The target is a predicted transcriptional regulator of sulfate adenylyltransferase, an Rrf2 family protein from Streptosporangiaceae.

Target sequence: MRISARTQYALGAMLALAVADSPVHAERIAVTQDIPRRFCDNILLQLRRAGLIRSQRGPDGGYWLARPPGEIALADVIRVTEGAEQALRPFSPAAAPLAEIWDRLRSHEDALLSEITLADVVASRDRPNGGAASNGGPPADAPAGREVP

Starting minibinder sequence: DEEVWATLKPLAKEPSDAEWGIEFLLEEGDKKLMRRHLKAIRENGVAENMSEEHQKIMEKLEKELEESEEDQ

Co-folded model of the target and the binder:
Amino acid sequence: MRISARTQYALGAMLALAVADSPVHAERIAVTQDIPRRFCDNILLQLRRAGLIRSQRGPDGGYWLARPPGEIALADVIRVTEGAEQALRPFSPAAAPLAEIWDRLRSHEDALLSEITLADVVASRDRPNGGAASNGGPPADAPAGREVP
Amino acid sequence: DEEVWATLKPLAKEPSDAEWGIEFLLEEGDKKLMRRHLKAIRENGVAENMSEEHQKIMEKLEKELEESEEDQ
């Protein structure tokens, strides 16, 4: 699955809001996520129209997630910026059985992206190098790679 | 300006990104950047892989921008 530049920027913006403790102004989102300023406003408008973020003017305003990060799946953001995922070229009639294989692949991708939340991504950021634990606490569980990146 | 162009130039290399560039520039109303973006889409050979709707929009914009070029 390929994701567009718009989707990559939108996911970055959503992540910036997921890690923040208070509303974030568009200029800060653009800087922290390396999103061109004029494009950041375009992306934020689309996300707000879709109901994924909210906004308020003023020095104490900015943007924030409309729901807790644990309630926003990656699939929710991707659906907004990619729309219906039917942009693939149709297979020729002779290759029609391959279409069913790609449908199965798409179903698995959708299930995975629906299970991974912004909260999961935030938790992954707090564990660089694949979640190596160095806190000196109780021993880590044997299955270290329980989340798929 | 050139900062916006630096962002738009790579968008013209993939069909869905090129479509986003067109939509963005329609909202911004920047005719000079639109002209550059459409030219890049043609030069990269991406236009034929865009949706039919965006191909029609692109052709209409190319005509309108060519007609208004003498006003520049």
């Amino acid at each position: 699955m390929r994701i567009s530049a718009r989707t990559q920027y939108a996911l970055g913006a959503m992540l910036a809001l997921a890690v923040a403790d208070s509303p974030v102004h568009a200029e800060r989102i653009a800087v922290t996520q390396d999103i061109p300023r004029r494009f950041c406003d375009n992306i934020l408008l689309q996300l707000r129209r879709a109901g994924l973020i909210r906004s308020q003017r003023g020095p104490d305003g900015g943007y924030w997630l409309a729901r807790p990060p644990g309630e926003i799946a990656l699939a929710d953001v991707i659906r907004v910026t990619e729309g219906a995922e039917q942009a693939l070229r149709p297979f020729s009639p002779a290759a029609a059985p391959l279409a069913e294989i790609w449908d199965r692949l798409r179903s698995h991708e959708d299930a995975l992206l629906s299970e991974i939340t912004l909260a999961d991504v935030v938790a992954s950021r707090d564990r660089p190098n694949g979640g190596a634990a160095s806190n000196g606490g109780p021993p880590a569980d044997a299955p270290a790679g329980r989340e798929v990146p | 300006d050139e900062e916006v162009w630096a962002t738009l130039k790579p968008l013209a290399k993939e069909p869905s990104d090129a479509e986003w560039g067109i939509e963005f520039l329609l909202e911004e109303g920047d005719k000079k950047l639109m002209r550059r973006h459409l030219k890049a889409i043609r030069e990269n050979g991406v236009a034929e892989n865009m949706s039919e709707e965006h191909q029609k929009i692109m052709e209409k914009l190319e005509k309108e921008l060519e007609e208004s070029e003498e006003d520049q």

All structures and changes in binding described here come from computation, not from measurement.

What does E14N+W20F do to the starting binder in round 1?

Prediction: The predicted effect is negative. Binder N14, in a loop, rests against target R2 as E14 did. In binder helix 2, the smaller F20 ring still meets target R6, Y9, F39 and I43, but lacks tryptophan's contact with A5 and hydrogen bond to N42. Neither mutation can be blamed alone. Only improvements are carried forward, so the starting design remains the baseline.

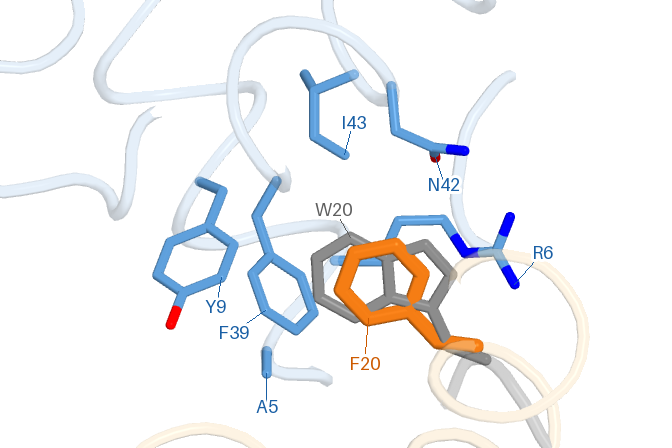
Binder W20F, with the old side chain gray, the new one orange, and target A5, R6, Y9, F39, N42 and I43 blue. The close-ups each come from a single predicted structure, whose polar contacts are dashed; the discussion ignores those that don't recur across predictions.

How does P10R+W20F fare in round 2?

Prediction: Predicted binding is improved. In binder helix 1, P10 had no lasting target contact, whereas R10 hydrogen-bonds to target Y9. Binder E3 also gains contact with target P36, and F20 behaves as in round 1. The new bond or the removal of a helix-straining proline may help, though neither is tested alone. Both mutations enter the baseline.

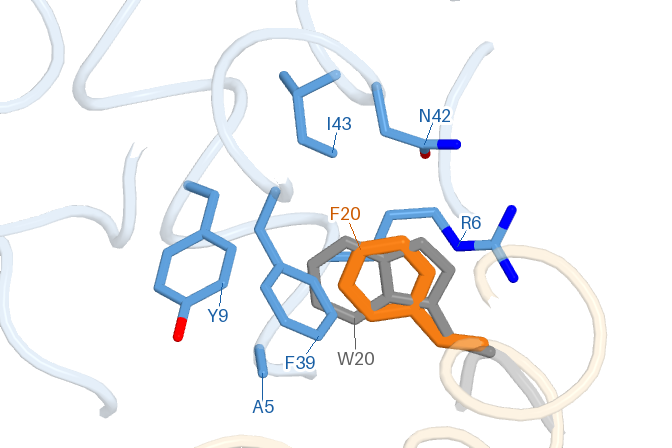
Binder W20F among target A5, R6, Y9, F39, N42 and I43.

What follows from E3R+E28K in round 3?

Prediction: A large predicted loss. Binder R3 trades packing against target P36 for a salt bridge to D34. In helix 2, binder K28 puts a positive charge beside target R38, where E28 formed a salt bridge, and repulsion plausibly outweighs the new pairing. Binder V4 also loses target R38, and binder D17 its salt bridge to target R2.

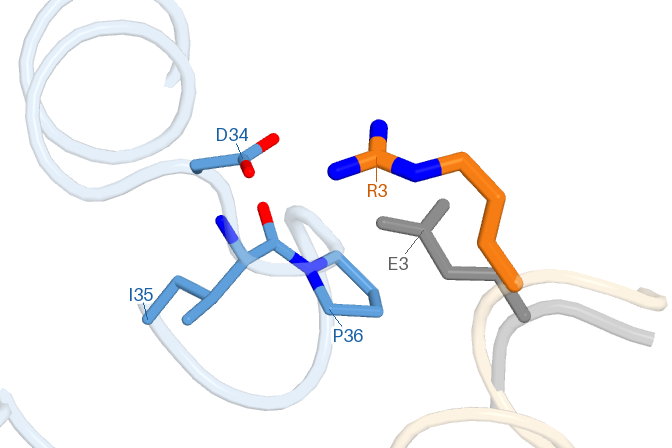
Binder E3R beside target D34, I35 and P36.

Round 4 tries E23R+F24L+E28R. What happens?

Prediction: The combination is computed to be strongly unfavorable. In the baseline, binder E23 and E28 pair with target R6 and R38, while binder F24 lies against target R38, F39 and N42. The variant cannot be placed reliably on the target. Bringing arginines to an arginine-rich surface is a likely cause, although losing the aromatic ring may contribute.

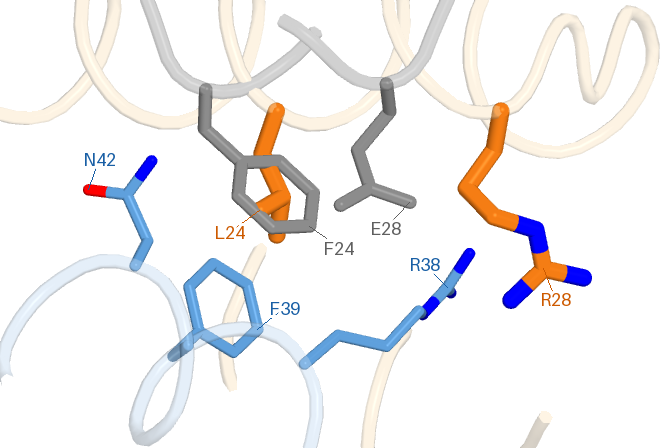
Binder F24L+E28R with target R38, F39 and N42.

What is the effect of L8I+R10M in round 5?

Prediction: Predicted binding is reduced. In helix 1, binder I8 keeps leucine's contact with target F39. Binder M10 only grazes target Y9, without arginine's hydrogen bond. That could matter in this setting, but so could isoleucine's branching near the backbone, which suits a helix less well.

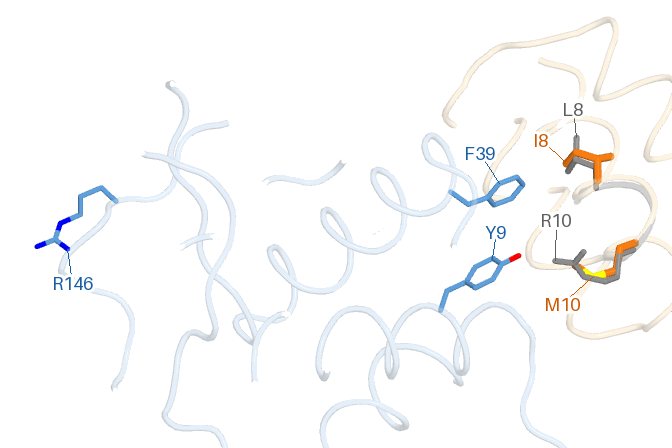
Binder L8I+R10M with target Y9, F39 and R146.

How does L8I+E14Q+E28I compare with the baseline in round 6?

Prediction: The predicted effect is strongly negative. Binder I8 and Q14 preserve the contacts with target F39 and R2, respectively. Binder I28, however, cannot form a salt bridge with target R38 and finds no stable partner. The links from binder V4 to target R38 and binder D17 to target R2 also disappear, suggesting that lost charge pairing is costly even without a reversal.

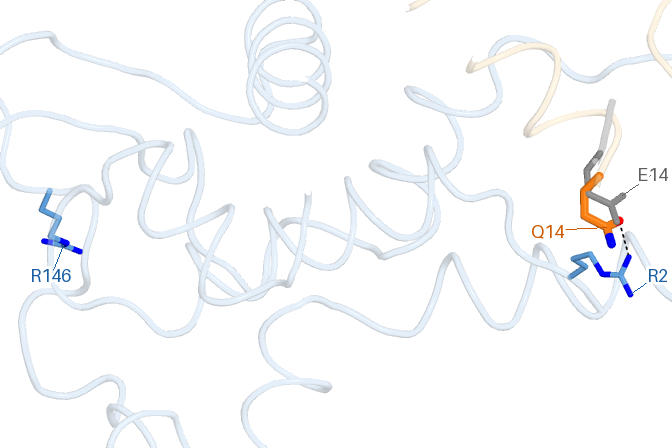
Binder E14Q with target R2 and R146.

What comes of R10D+D17Y in round 7?

Prediction: Predicted binding is greatly reduced, and no trustworthy arrangement of the complex emerges. In the baseline, binder R10 hydrogen-bonds to target Y9, while binder D17, in helix 2, pairs with target R2 and hydrogen-bonds to the backbone of A5. A bulky, neutral tyrosine probably cannot fill the short carboxylate's role.

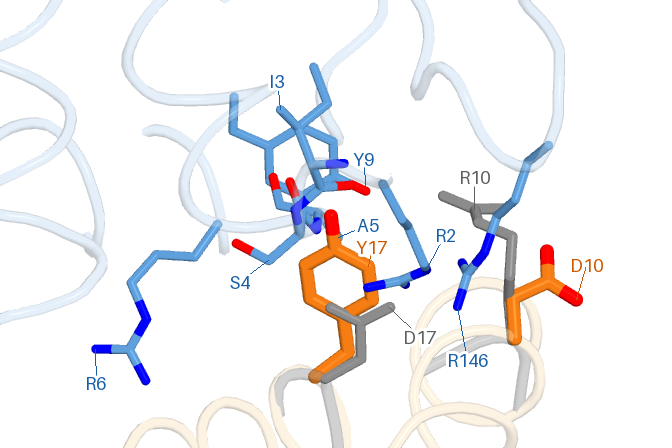
Binder R10D+D17Y laid onto the baseline pose, with target residues including R2, A5 and Y9.

In round 8, what does F20I+E23Q do?

Prediction: It brings a large predicted loss. The binder gives up the ring that sat among target R6, Y9, F39 and I43, along with the charge that paired with R6. Either could be responsible, and the variant's placement is too uncertain to describe new contacts.

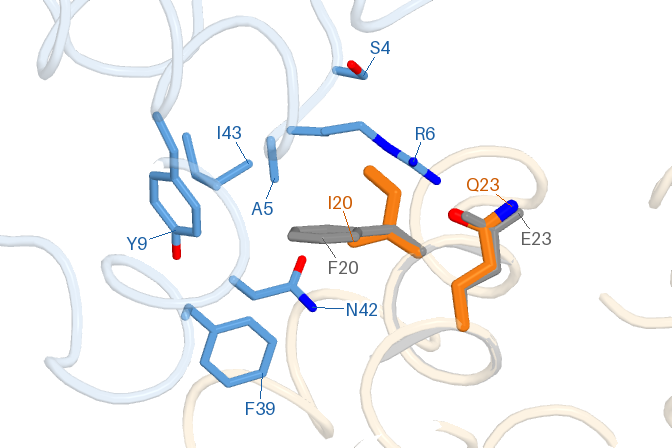
Binder F20I+E23Q superimposed on the baseline pose, near target R6, Y9, F39 and I43.

Round 9 introduces E3D+L11M. How does the design respond?

Prediction: The pair is computed to be unfavorable. In helix 1, the shorter binder D3 scarcely reaches target P36, which E3 lay against, while binder M11 retains leucine's contact with target F39. Binder D1 and D30 gain salt bridges to target R38, so the contacts do not clearly explain the decline.

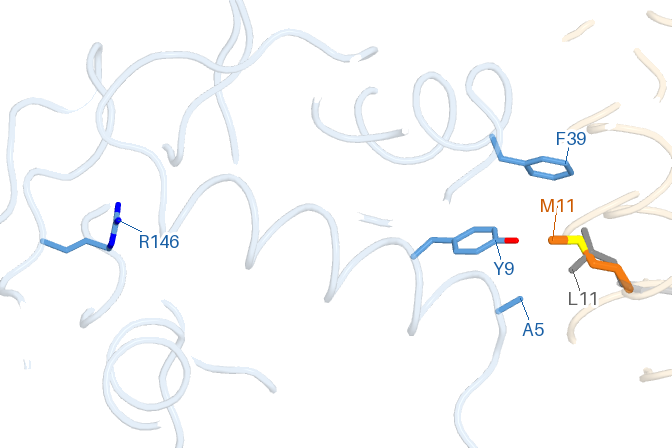
Binder L11M with target A5, Y9, F39 and R146.

What happens with F20K+E23Q+E27M in round 10?

Prediction: Predicted binding is sharply reduced, with no dependable bound position. In binder helix 2, a charged lysine replaces the ring that contacted target R6, Y9, F39 and I43. The other mutations remove the acids that paired with target R6 and R49. Both packing and charge matching probably suffer.

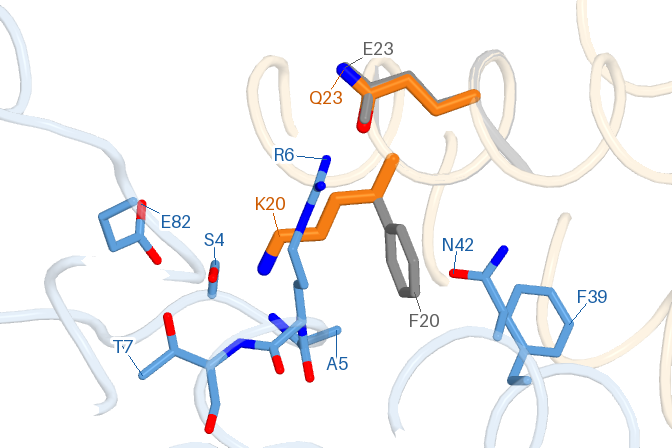
Binder F20K+E23Q laid onto the baseline pose, near target A5, R6, F39 and N42.

How does round 11, T7F+R10E+K60E, turn out?

Prediction: The predicted effect is strongly negative. Binder F7, in helix 1, keeps threonine's contacts with target P36 and F39 and extends to Y9 and I35. Meanwhile binder F20 loses target Y9, hinting that the rings compete for space. Binder E10 lacks arginine's bond to that tyrosine, and position 60, in helix 4, makes no regular target contact in either form.

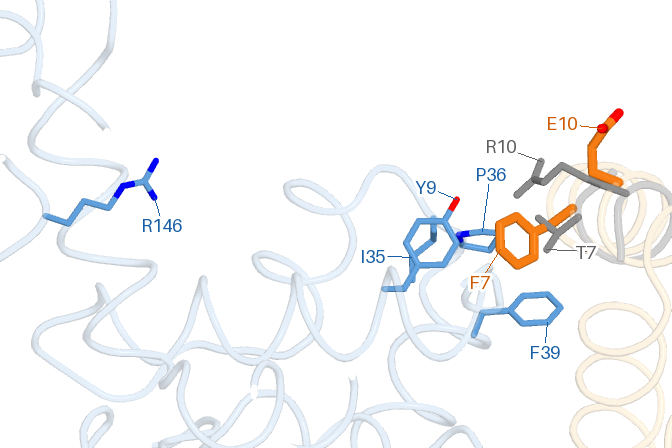
Binder T7F+R10E with target Y9, I35, P36 and F39.

What does round 12 show for R10K+F24H?

Prediction: A large predicted loss. Binder K10 keeps the positive charge but not the hydrogen bond to target Y9. Binder H24 still meets target R38 and F39 but loses N42, while binder E28 adds packing against target R38. The smaller, more polar histidine may cover this patch less well than phenylalanine.

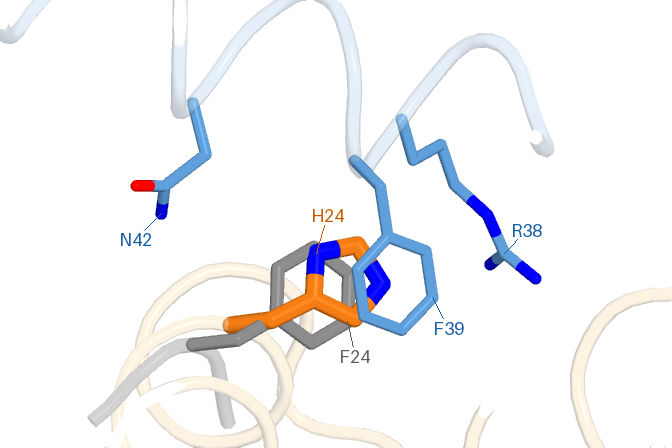
Binder F24H beside target R38, F39 and N42.

Where does E14Q+F20S lead in round 13?

Prediction: The pair is computed to be highly unfavorable. Binder S20 hydrogen-bonds to the backbone of target R6 in place of the ring's broad packing, and the binder shifts. Its Q14 now hydrogen-bonds to target R2 and its S16 meets target S4, but its D17 loses the salt bridge to R2. The new polar contacts seem a poor substitute for an aromatic anchor.

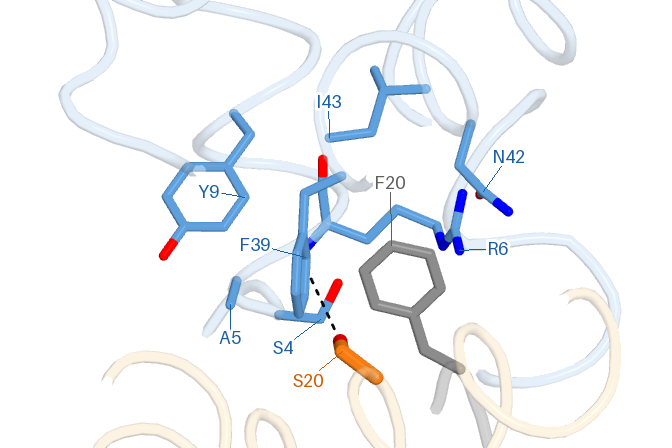
Binder F20S with target residues including R6, Y9, F39 and I43.

What is the result of E14Y+F24M in round 14?

Prediction: Predicted binding is reduced. Binder Y14 lies against target R2, as glutamate did. Binder M24 holds target R38 and F39 but loses N42, and packing against R38 passes from binder V4 to E28. Methionine is nonpolar yet misses the same contact as histidine, so phenylalanine's shape may matter too.

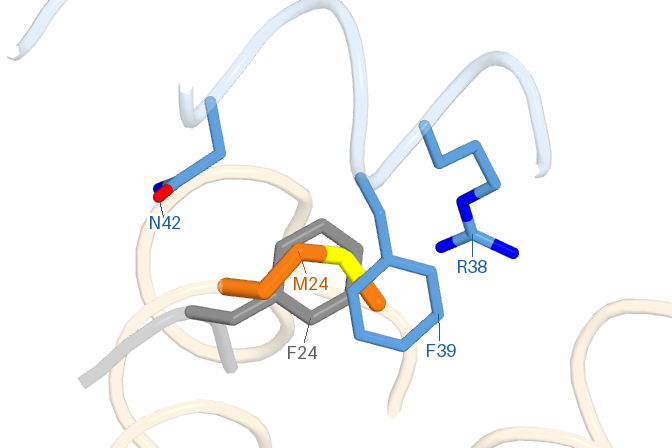
Binder F24M beside target R38, F39 and N42.

Round 15 makes L11R+D17G. With what effect?

Prediction: The predicted loss is large, and the binder's position becomes uncertain. Arginine replaces a binder leucine that rested on target F39, while glycine removes the side chain that engaged target R2 and A5. A charge at a nonpolar contact, a missing salt bridge and a more flexible helix 2 are all plausible causes.

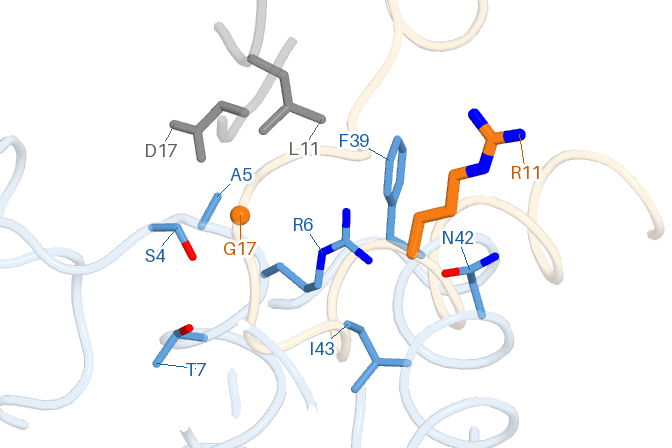
Binder L11R+D17G superimposed on the baseline pose, near target S4, A5, R6 and F39.

How does V4T+R10E+E14N fare in round 16?

Prediction: A predicted gain. Binder N14 keeps the packing against target R2 and adds a hydrogen bond to it. Binder T4 only brushes target R38 and F39, where valine packed against R38, and binder E10 gives up the bond to target Y9, showing that it is dispensable. The new hydrogen bond may help, but E14N and R10E each appeared in an earlier predicted loss, so no single mutation earns the credit. All three join the baseline.

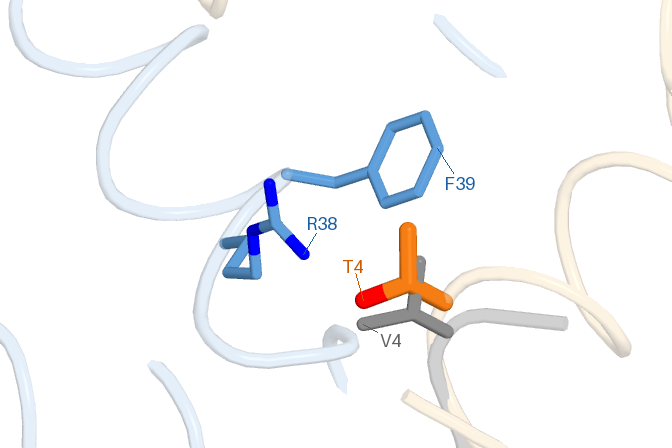
Binder V4T beside target R38 and F39.

What does E3L+F20W+E23R do in round 17?

Prediction: Predicted binding is greatly reduced. Binder R23 faces target R6 with a like charge instead of a salt bridge, the likeliest problem. Binder W20 adds contact with target N42 as binder F24 loses it, and binder L3 hardly reaches target P36. Binder D17 gains packing against target A5, but binder N14 loses its hydrogen bond to target R2, and binder E27 its salt bridge to target R49.

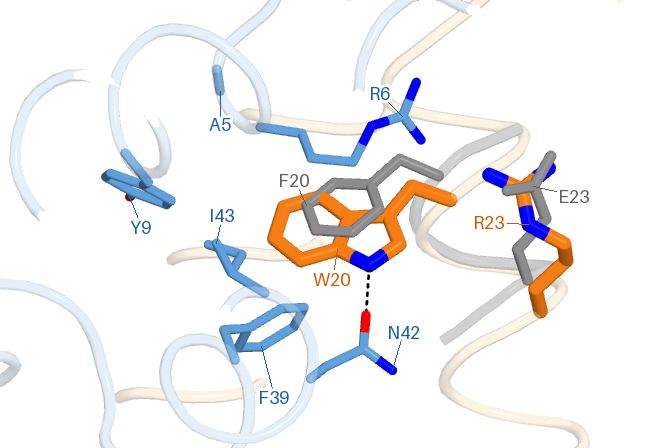
Binder F20W+E23R among target A5, R6, Y9, F39, N42 and I43.

In round 18, what comes of D1N+D17N+E27A?

Prediction: The set is computed to be strongly unfavorable. Binder N17 keeps the hydrogen bond to the backbone of target A5 but not the salt bridge to R2, and binder N14 lets go of that arginine too. Binder A27 loses target L45 and R49 and merely skims N42. Binder position 1 remains marginal beside target R38. The missing charges at 17 and 27 offer the simplest explanation.

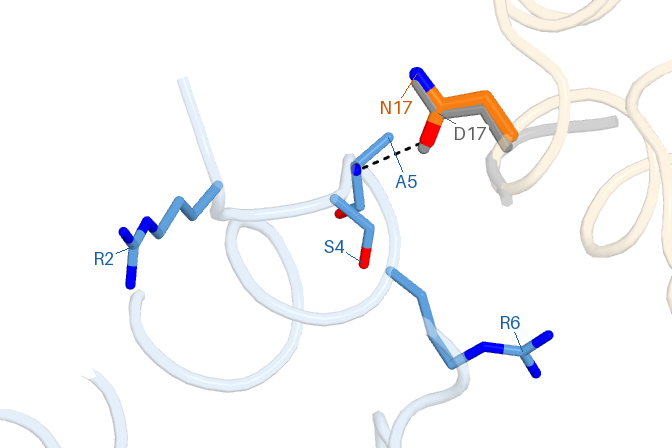
Binder D17N with target R2, S4, A5 and R6.

How does T4L+E19W+E28G compare with the baseline in round 19?

Prediction: The predicted effect is strongly negative. Binder L4 sits more fully against target R38 and F39 than threonine did, and binder D17 adds packing against target A5. Binder W19 loses glutamate's faint contact with target R6, however, and binder G28 forfeits the salt bridge to target R38. That missing pair fits the other results at position 28, though glycine may also loosen the helix.

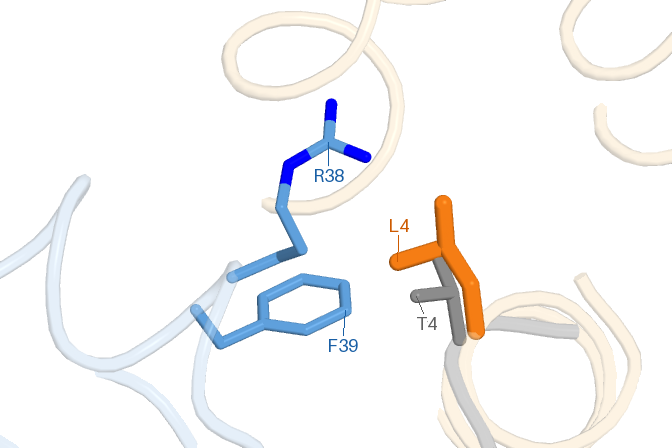
Binder T4L beside target R38 and F39.

Which design comes out best overall?

The round 16 design does, carrying V4T+P10E+E14N+W20F relative to the start. Its predicted gain over the starting binder is large, and its interface is modelled with confidence.

Final sequence: DEETWATLKELAKNPSDAEFGIEFLLEEGDKKLMRRHLKAIRENGVAENMSEEHQKIMEKLEKELEESEEDQ

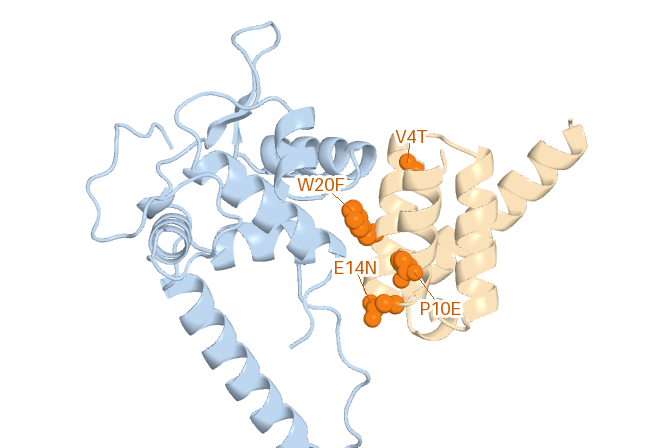
The final complex, with the target pale blue, the binder pale orange and the side chains that differ from the start as orange spheres.

What does this target want from a binder?

Since mutations always came in groups, preferences at single positions are inferences. The predictions favor a nonpolar center around target F39, covered by binder T7, L8 and L11 from helix 1 and F20 and F24 from helix 2. Position 20 suits an aromatic ring that also reaches target R6, Y9 and I43, and position 24 a phenylalanine spanning target R38 to N42.

Around that center, they favor acids facing the target's arginines: binder D17, E23, E27 and E28 pair with target R2, R6, R49 and R38, respectively. At the edges, binder E3 rests on target P36 and binder N14 hydrogen-bonds to target R2, while position 10 can carry either charge.

The predictions argue against neutralizing or reversing those paired acids, removing the ring at 20, replacing F24 or crowding position 7. Extra contacts elsewhere do not rescue predicted binding in any round that makes such a change.